# Substitutions in a nanobody against a bacterial toxin

The target, a bacterial toxin: MVKWDDFTPYDFEYDFEKDKLAEHGVSFNESVECFFSNYQIRRNKSYNDRYQLIGQSYSGRKLKIIFQLKPNNVVRIITGWQI

The starting nanobody, numbered sequentially rather than by an antibody scheme: EVQLVESGGGLVQAGGSLRLFCAASGFPVNTYLMAWLRQAPGKRREWVAYITPDGTTKYADSVRDRFTISRDNAKNTVSLQMNSLKPEDTAIYFCAAIDSSYDDSGGIYYRKIHWGQGTQVTVSS

Folding the sequences together gives this model.
């Protein structure tokens, strides 16, 4: 079970070859910025090993980010889009 | 009202030491997760260290054994002792207070981050 109370991601991973964020006009940097905003997280109902975060980029874009949590507070960003 | 004010930043030569302070008001510092983060120009903001309400401390690998986070409940401050400073430690350092809650009915984890304005640390070679 993930302990969200001390969730402090130290590093972010992303598949730049597939670059699924770019399909939605979202940069990798914007997706990472959301983890430093006021946000909400819930489990992804379609995939047990994924979570969805609703947050905000520094420029103010409201984004939904799909991610996996890896050991040692590493976040793997899968995709995301503006909402 | 929650307020955080950082101080203690400045210019220091590589190998030197600096101590940052974060003065909190509107809440006791031992009731929130308190953190130091940093951001260099053109870089992503990153976690540096945190201290939990129960006193557990954690550090990023890049600063472990060089930086120490501590808390003074009587003065309501959090500090970051930075030793053996390197040019790559140059950044704006932010104090943060982390308020988290969980809504069982919706299965939603909420996080609100209260930020200070930051204090500049510059490490010259």

All structures and effects on binding described here were computed by a prediction model, and none was measured in a laboratory.

## p.Ser100Gly + p.Gly106Leu + p.Arg111Lys

Predicted affinity for p.Ser100Gly + p.Gly106Leu + p.Arg111Lys showed a steep decline from the starting design. Of these CDR3 residues, Ser100 had made no lasting contact and Gly106 had only grazed target Arg42. Arg111, however, had hydrogen-bonded to the backbone of target Trp4 and Phe7 and engaged target Tyr39 through packing and hydrogen bonds. Lysine offers fewer hydrogen-bond donors than arginine, making it the likeliest cause, although the variant could not be placed reliably on the toxin and no substitution was isolated.

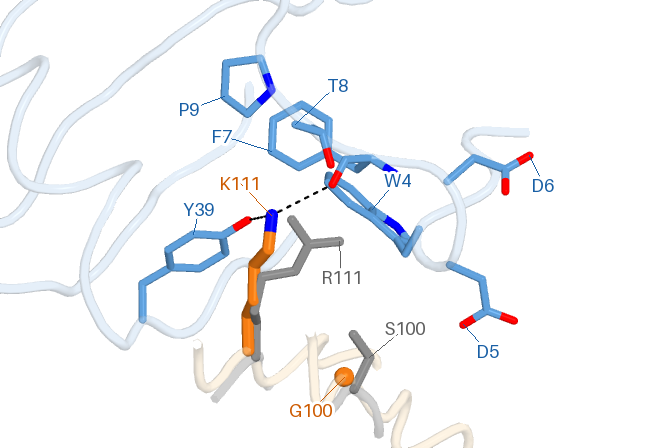
Binder p.Arg111Lys and p.Ser100Gly with target Trp4, Phe7, Tyr39 and nearby residues, showing old side chains in gray, new ones in orange and target residues in blue. Each close-up shows one of several predicted models, with close polar atoms joined by dashes; some don't hold up in repeat predictions, and the text doesn't count them.

## p.Tyr109Phe

According to the model, p.Tyr109Phe likely made the nanobody a tighter binder. Both side chains at this CDR3 position lay against target Trp4, Tyr39 and Ile41, and the main chain stayed paired with Ile41. Removing the hydroxyl sacrificed a hydrogen bond to the Trp4 backbone. In such hydrophobic surroundings, that bond may not have repaid the cost of stripping water from a polar group. This variant became the running best.

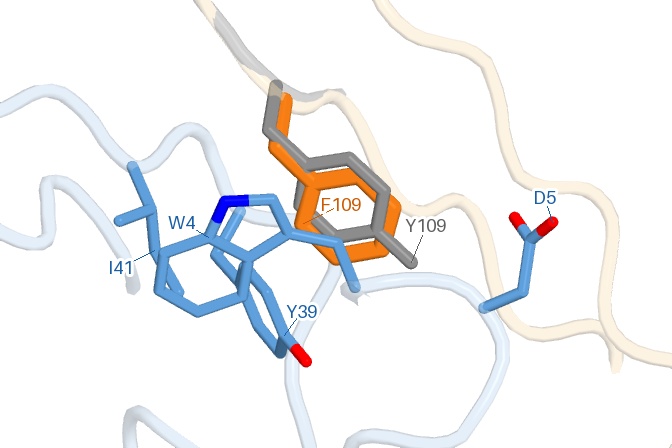
Binder p.Tyr109Phe with target Trp4, Asp5, Tyr39 and Ile41.

## p.Phe109Leu

When p.Phe109Leu was put into the binder, predicted affinity held about level. Leucine kept the contacts with target Trp4 and Ile41 but no longer reached Tyr39. Elsewhere, binder Leu33, Trp47 and Tyr50 gained contacts along target Thr8 to Tyr10, while binder Arg45 left target Phe36. An aliphatic side chain apparently could stand in for the ring, but Phe109 was retained.

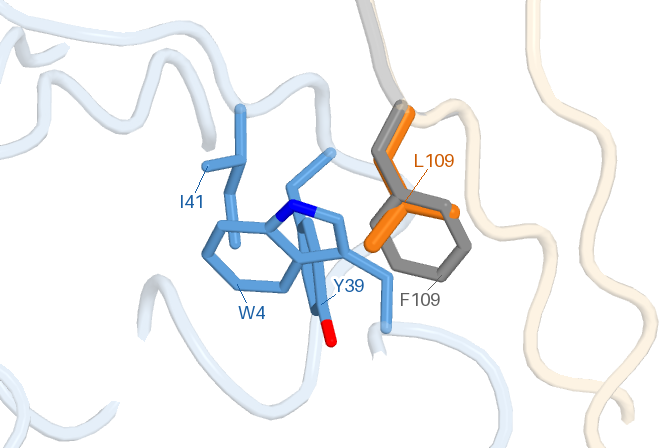
Binder p.Phe109Leu with target Trp4, Tyr39 and Ile41.

## p.Leu33Trp + p.Tyr50Arg + p.Arg111Lys

In modelled binding, the p.Leu33Trp + p.Tyr50Arg + p.Arg111Lys variant was impaired. In CDR1, Trp33 rested on target Asp5 and Asp6, where leucine had only brushed Asp5. In CDR2, Arg50 exchanged tyrosine's contact with target Thr8 for a salt bridge to Asp6. Lys111 preserved arginine's bonds to target Phe7 and Tyr39, while binder Phe109 gained packing against target Asp5 and lost it against Ile41. The lost packing may have outweighed the gains, but no single substitution could be blamed.

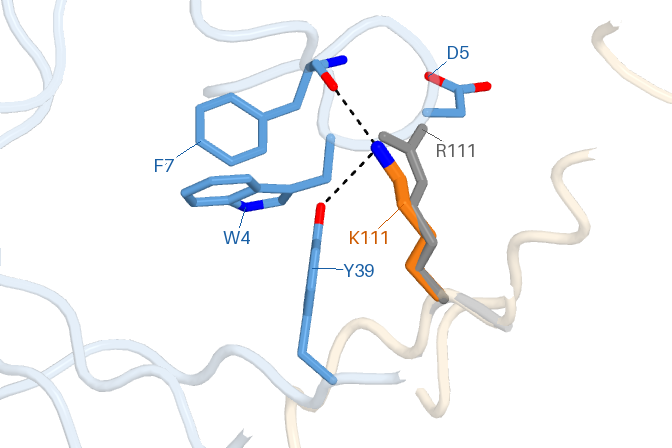
Binder p.Arg111Lys with target Trp4, Asp5, Phe7 and Tyr39.

## p.Tyr110Leu

Computed binding to the toxin, given p.Tyr110Leu, dropped. Tyrosine and leucine at this CDR3 position both leaned on target Gln40, so the contacts alone did not explain the loss. A flat ring may cover the glutamine side chain better than a branched aliphatic group can.

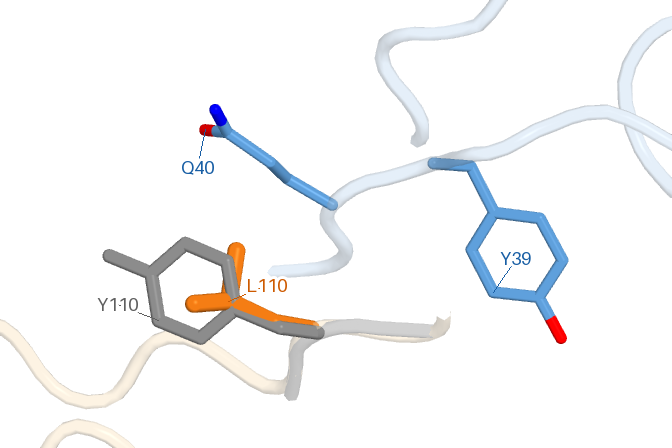
Binder p.Tyr110Leu with target Tyr39 and Gln40.

## p.Gly107Val + p.Arg111Ile + p.Lys112Ile

Variant p.Gly107Val + p.Arg111Ile + p.Lys112Ile behaved in the prediction as a severely compromised binder. Previously, Gly107 had skimmed target Ile41 and Arg42, Arg111 had bonded to target Phe7 and Tyr39, and Lys112 had rested on target Asn38. No dependable complex emerged for the variant. Isoleucine cannot form side-chain hydrogen bonds, and the β-branched replacements may also have reshaped CDR3.

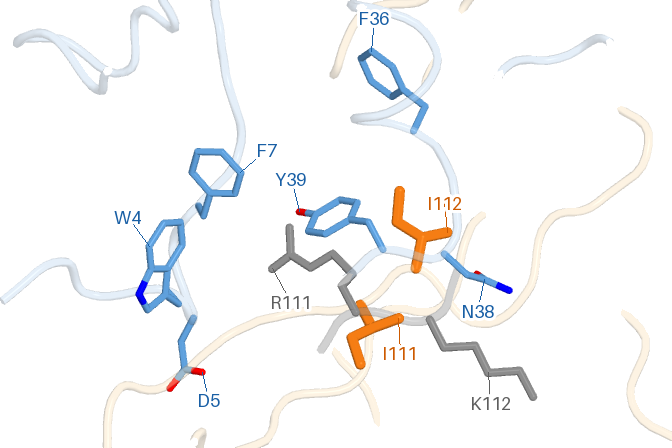
Binder p.Arg111Ile and p.Lys112Ile, overlaid on the earlier design's pose, with target residues including Phe7, Asn38 and Tyr39.

## p.Tyr110Lys

The affinity prediction for p.Tyr110Lys was a decline from the running best. Lysine still lay against target Gln40, and binder Tyr50 even gained a hydrogen bond to target Asp6. As with leucine, touching Gln40 was not enough, which suggested that the ring's shape or rigidity mattered.

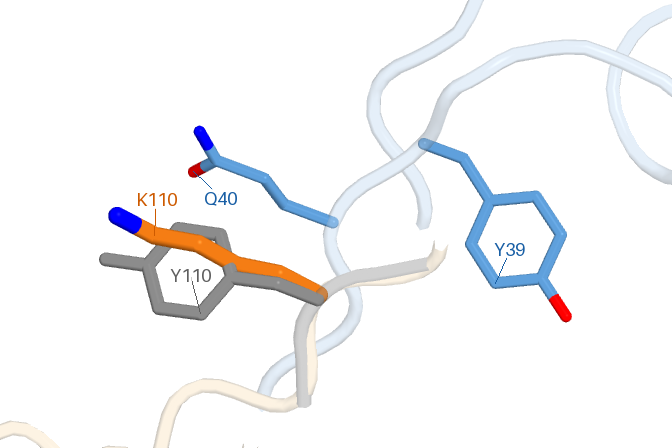
Binder p.Tyr110Lys with target Tyr39 and Gln40.

## p.Leu33Arg

Relative to the running best, p.Leu33Arg was predicted to make a tighter binder. Leucine had scarcely reached target Asp5, whereas arginine hydrogen-bonded to its backbone, as binder Arg111 now did too. A long, positively charged donor plausibly suited the acidic stretch at target Asp5 and Asp6, although no salt bridge appeared. The new running best carried Arg33 and Phe109.

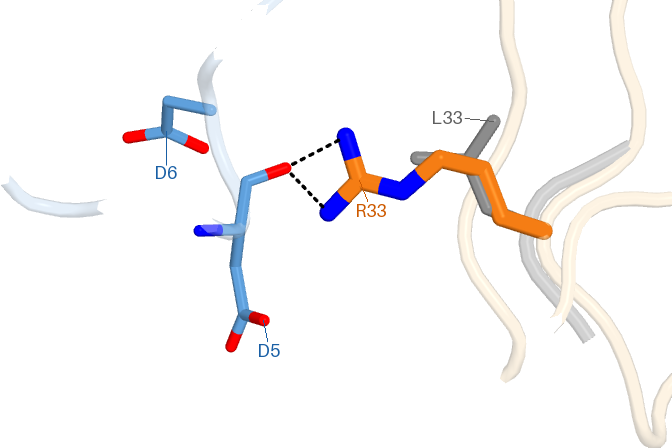
Binder p.Leu33Arg with target Asp5 and Asp6.

## p.Tyr102Thr + p.Gly107Pro + p.Arg111Lys

When p.Tyr102Thr + p.Gly107Pro + p.Arg111Lys was introduced, computed affinity fell sharply. Within CDR3, Tyr102 had lacked a stable partner and Gly107 had made only glancing contact, while Arg111 had bonded to target Asp5, Phe7 and Tyr39. The variant's placement was too uncertain to reveal new contacts. Proline may have restricted the loop and lysine may have weakened the bonding network, but their effects could not be separated.

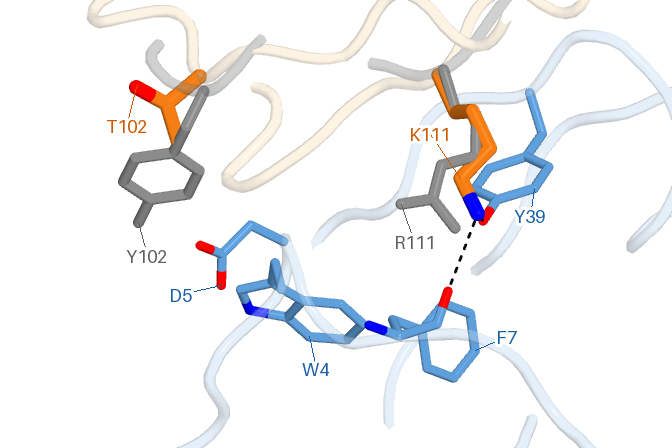
Binder p.Arg111Lys and p.Tyr102Thr with target Trp4, Asp5, Phe7 and Tyr39.

## p.Asn30Ser + p.Arg33Leu + p.Phe109Tyr

In terms of predicted binding, the p.Asn30Ser + p.Arg33Leu + p.Phe109Tyr variant was greatly impaired. Position 30 in CDR1 had no persistent target contact before or after. Leu33 gave up the hydrogen bond to target Asp5 and settled against Asp6, while Tyr109 restored the hydroxyl bond to target Trp4. Undoing both earlier gains probably accounted for the decline, though a contribution from Ser30 could not be excluded.

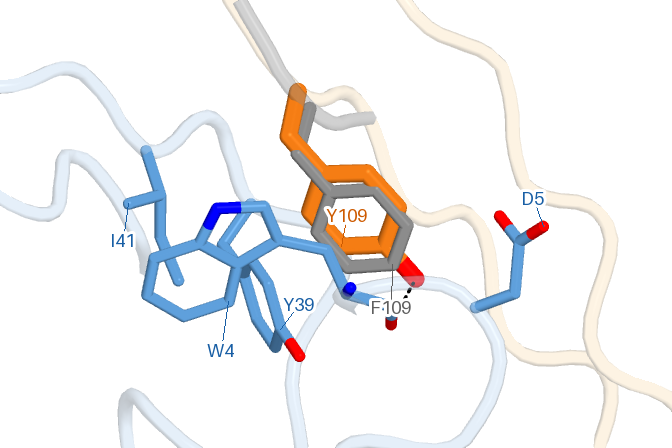
Binder p.Phe109Tyr with target Trp4, Asp5, Tyr39 and Ile41.

## p.Ile108Val + p.Phe109Ser + p.Lys112Arg

Given p.Ile108Val + p.Phe109Ser + p.Lys112Arg, modelled binding dropped steeply. Binder Ile108 had covered target Gln40 and Arg42, Phe109 had nestled among target Trp4, Tyr39 and Ile41, and Lys112 had touched target Asn38. The model found no convincing arrangement for the variant. Shrinking adjacent hydrophobic side chains, especially phenylalanine to polar serine, probably removed important packing surface, while the effect of Arg112 remained unknown.

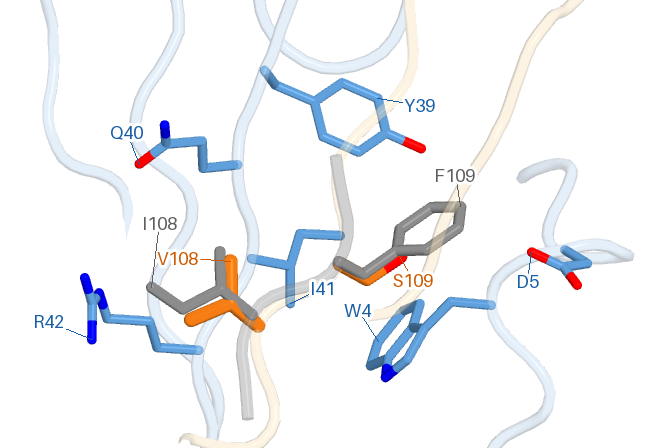
Binder p.Phe109Ser and p.Ile108Val with target Trp4, Asp5 and Tyr39 through Arg42.

## p.Arg33Gly + p.Thr57Ile + p.Gly107Glu

Variant p.Arg33Gly + p.Thr57Ile + p.Gly107Glu behaved as an improved binder in the model. Gly33 surrendered the bond to target Asp5, and position 57 in CDR2 remained without a regular target partner. Glu107 formed a salt bridge with target Arg42, which glycine had merely grazed. Binder Lys58 gained hydrogen bonds to target Thr8 and the Asp6 backbone, and binder Tyr102 gained one to the target Trp4 backbone, although Phe109 lost its packing against target Ile41.

The charge pair offered an attractive explanation, but the gain belonged to the combination, which may also have let the loops settle differently. All three substitutions joined Phe109 in the running best.

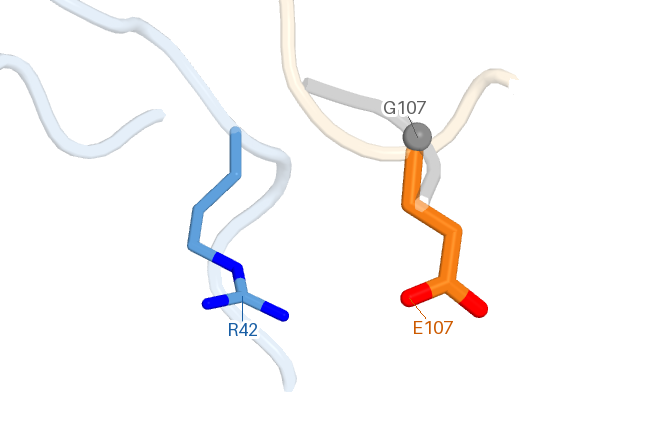
Binder p.Gly107Glu with target Arg42.

## p.Asp99Thr

Expected affinity for p.Asp99Thr declined from the running best. Neither residue at this CDR3 position made sustained contact with the toxin, so the interface offered no direct explanation. Aspartate may have helped to hold the loop in shape from within the binder.

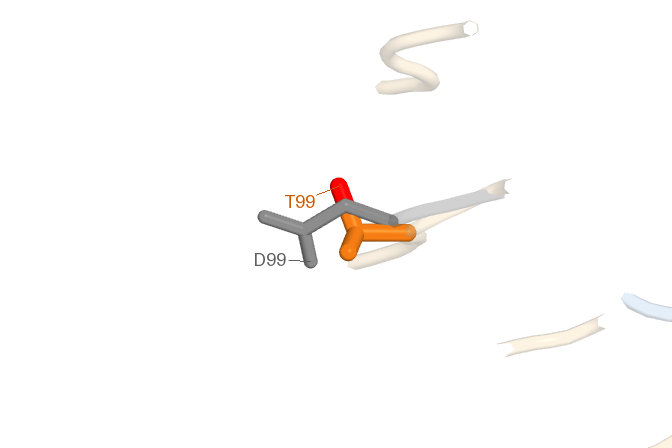
Binder p.Asp99Thr, with no target residue near enough to be drawn.

## p.Tyr102Gln

By prediction, p.Tyr102Gln likely made the nanobody a looser binder. In the running best, Tyr102 lay against target Trp4 and hydrogen-bonded to its backbone, and glutamine did neither. Binder Lys58 also lost its bond to target Thr8, while Phe109 shifted its packing from target Asp5 to Ile41. A residue that had earlier been idle at the interface thus appeared to have become useful.

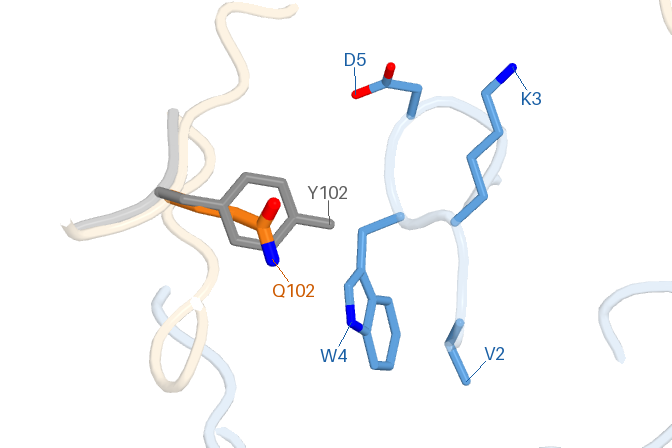
Binder p.Tyr102Gln with target Val2, Lys3, Trp4 and Asp5.

## p.Tyr110Asn

When p.Tyr110Asn was placed in the binder, predicted affinity fell. Asparagine replaced the packing against target Gln40 with a hydrogen bond to it. Such a bond competes with water and was apparently worth less than the ring's broad contact, consistent with the leucine and lysine variants.

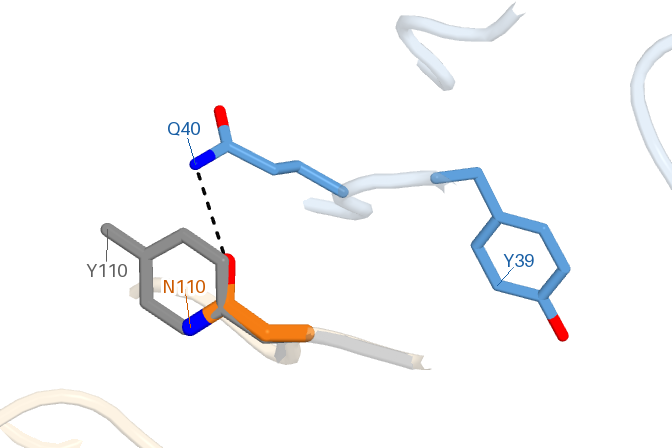
Binder p.Tyr110Asn with target Tyr39 and Gln40.

## p.Phe109Gln

In computed binding, the p.Phe109Gln variant was severely impaired. Glutamine kept the contact with target Trp4 and the main-chain bond to Ile41, but lost the packing against Asp5 and Tyr39. Binder Trp47 and Lys58 gained bonds to target Pro9 and Tyr10, whereas the links from binder Arg44, Lys58 and Tyr102 to target Asp11, Thr8 and the Trp4 backbone, respectively, disappeared. Since leucine had been tolerated, polarity seemed a likelier cause than the missing ring.

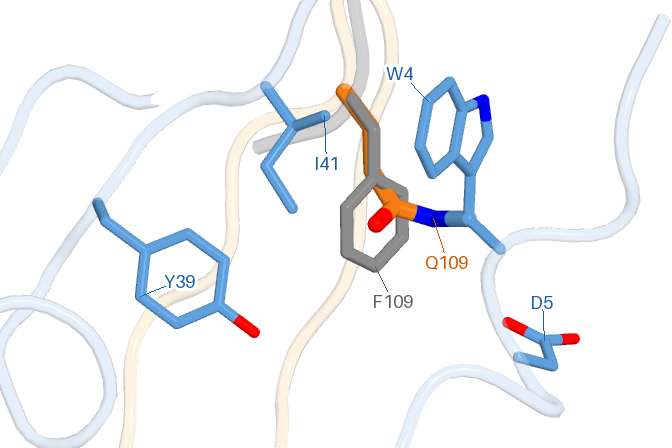
Binder p.Phe109Gln with target Trp4, Asp5, Tyr39 and Ile41.

## The resulting design and the toxin's preferences

The best design overall differed from the start by p.Leu33Gly + p.Thr57Ile + p.Gly107Glu + p.Tyr109Phe. Its predicted binding was far better than the starting nanobody's, and its interface was modelled with confidence.

Its sequence: EVQLVESGGGLVQAGGSLRLFCAASGFPVNTYGMAWLRQAPGKRREWVAYITPDGTIKYADSVRDRFTISRDNAKNTVSLQMNSLKPEDTAIYFCAAIDSSYDDSGEIFYRKIHWGQGTQVTVSS

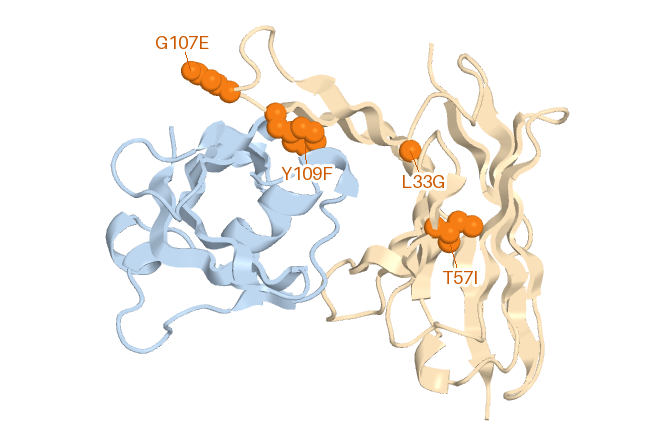
The whole final complex, with the target in pale blue, the binder in pale orange and side chains that differ from the start as orange spheres.

The predictions favored a CDR3 running along the toxin's Tyr39 to Arg42 strand, held by main-chain bonds from binder positions 109 and 111. Position 109 did best with a nonpolar side chain, phenylalanine or leucine, beside target Trp4, and position 110 with tyrosine over target Gln40. Binder Arg111 linked that strand to the target backbone at Trp4, Asp5 and Phe7. Every variant replacing it fared worse, although each carried other substitutions too.

Around this core, the predictions favored keeping binder Tyr102 and Asp99. They also favored Glu107 opposite target Arg42, at least together with Gly33 and Ile57, while at position 33 alone arginine surpassed leucine. Binder Leu37, Arg45, Trp47, Ile113 and Trp115 surrounded target Phe36, but their preferences went untested. The predictions argued against polar side chains at 109, against removing the ring at 110, and against trading broad packing for an isolated hydrogen bond.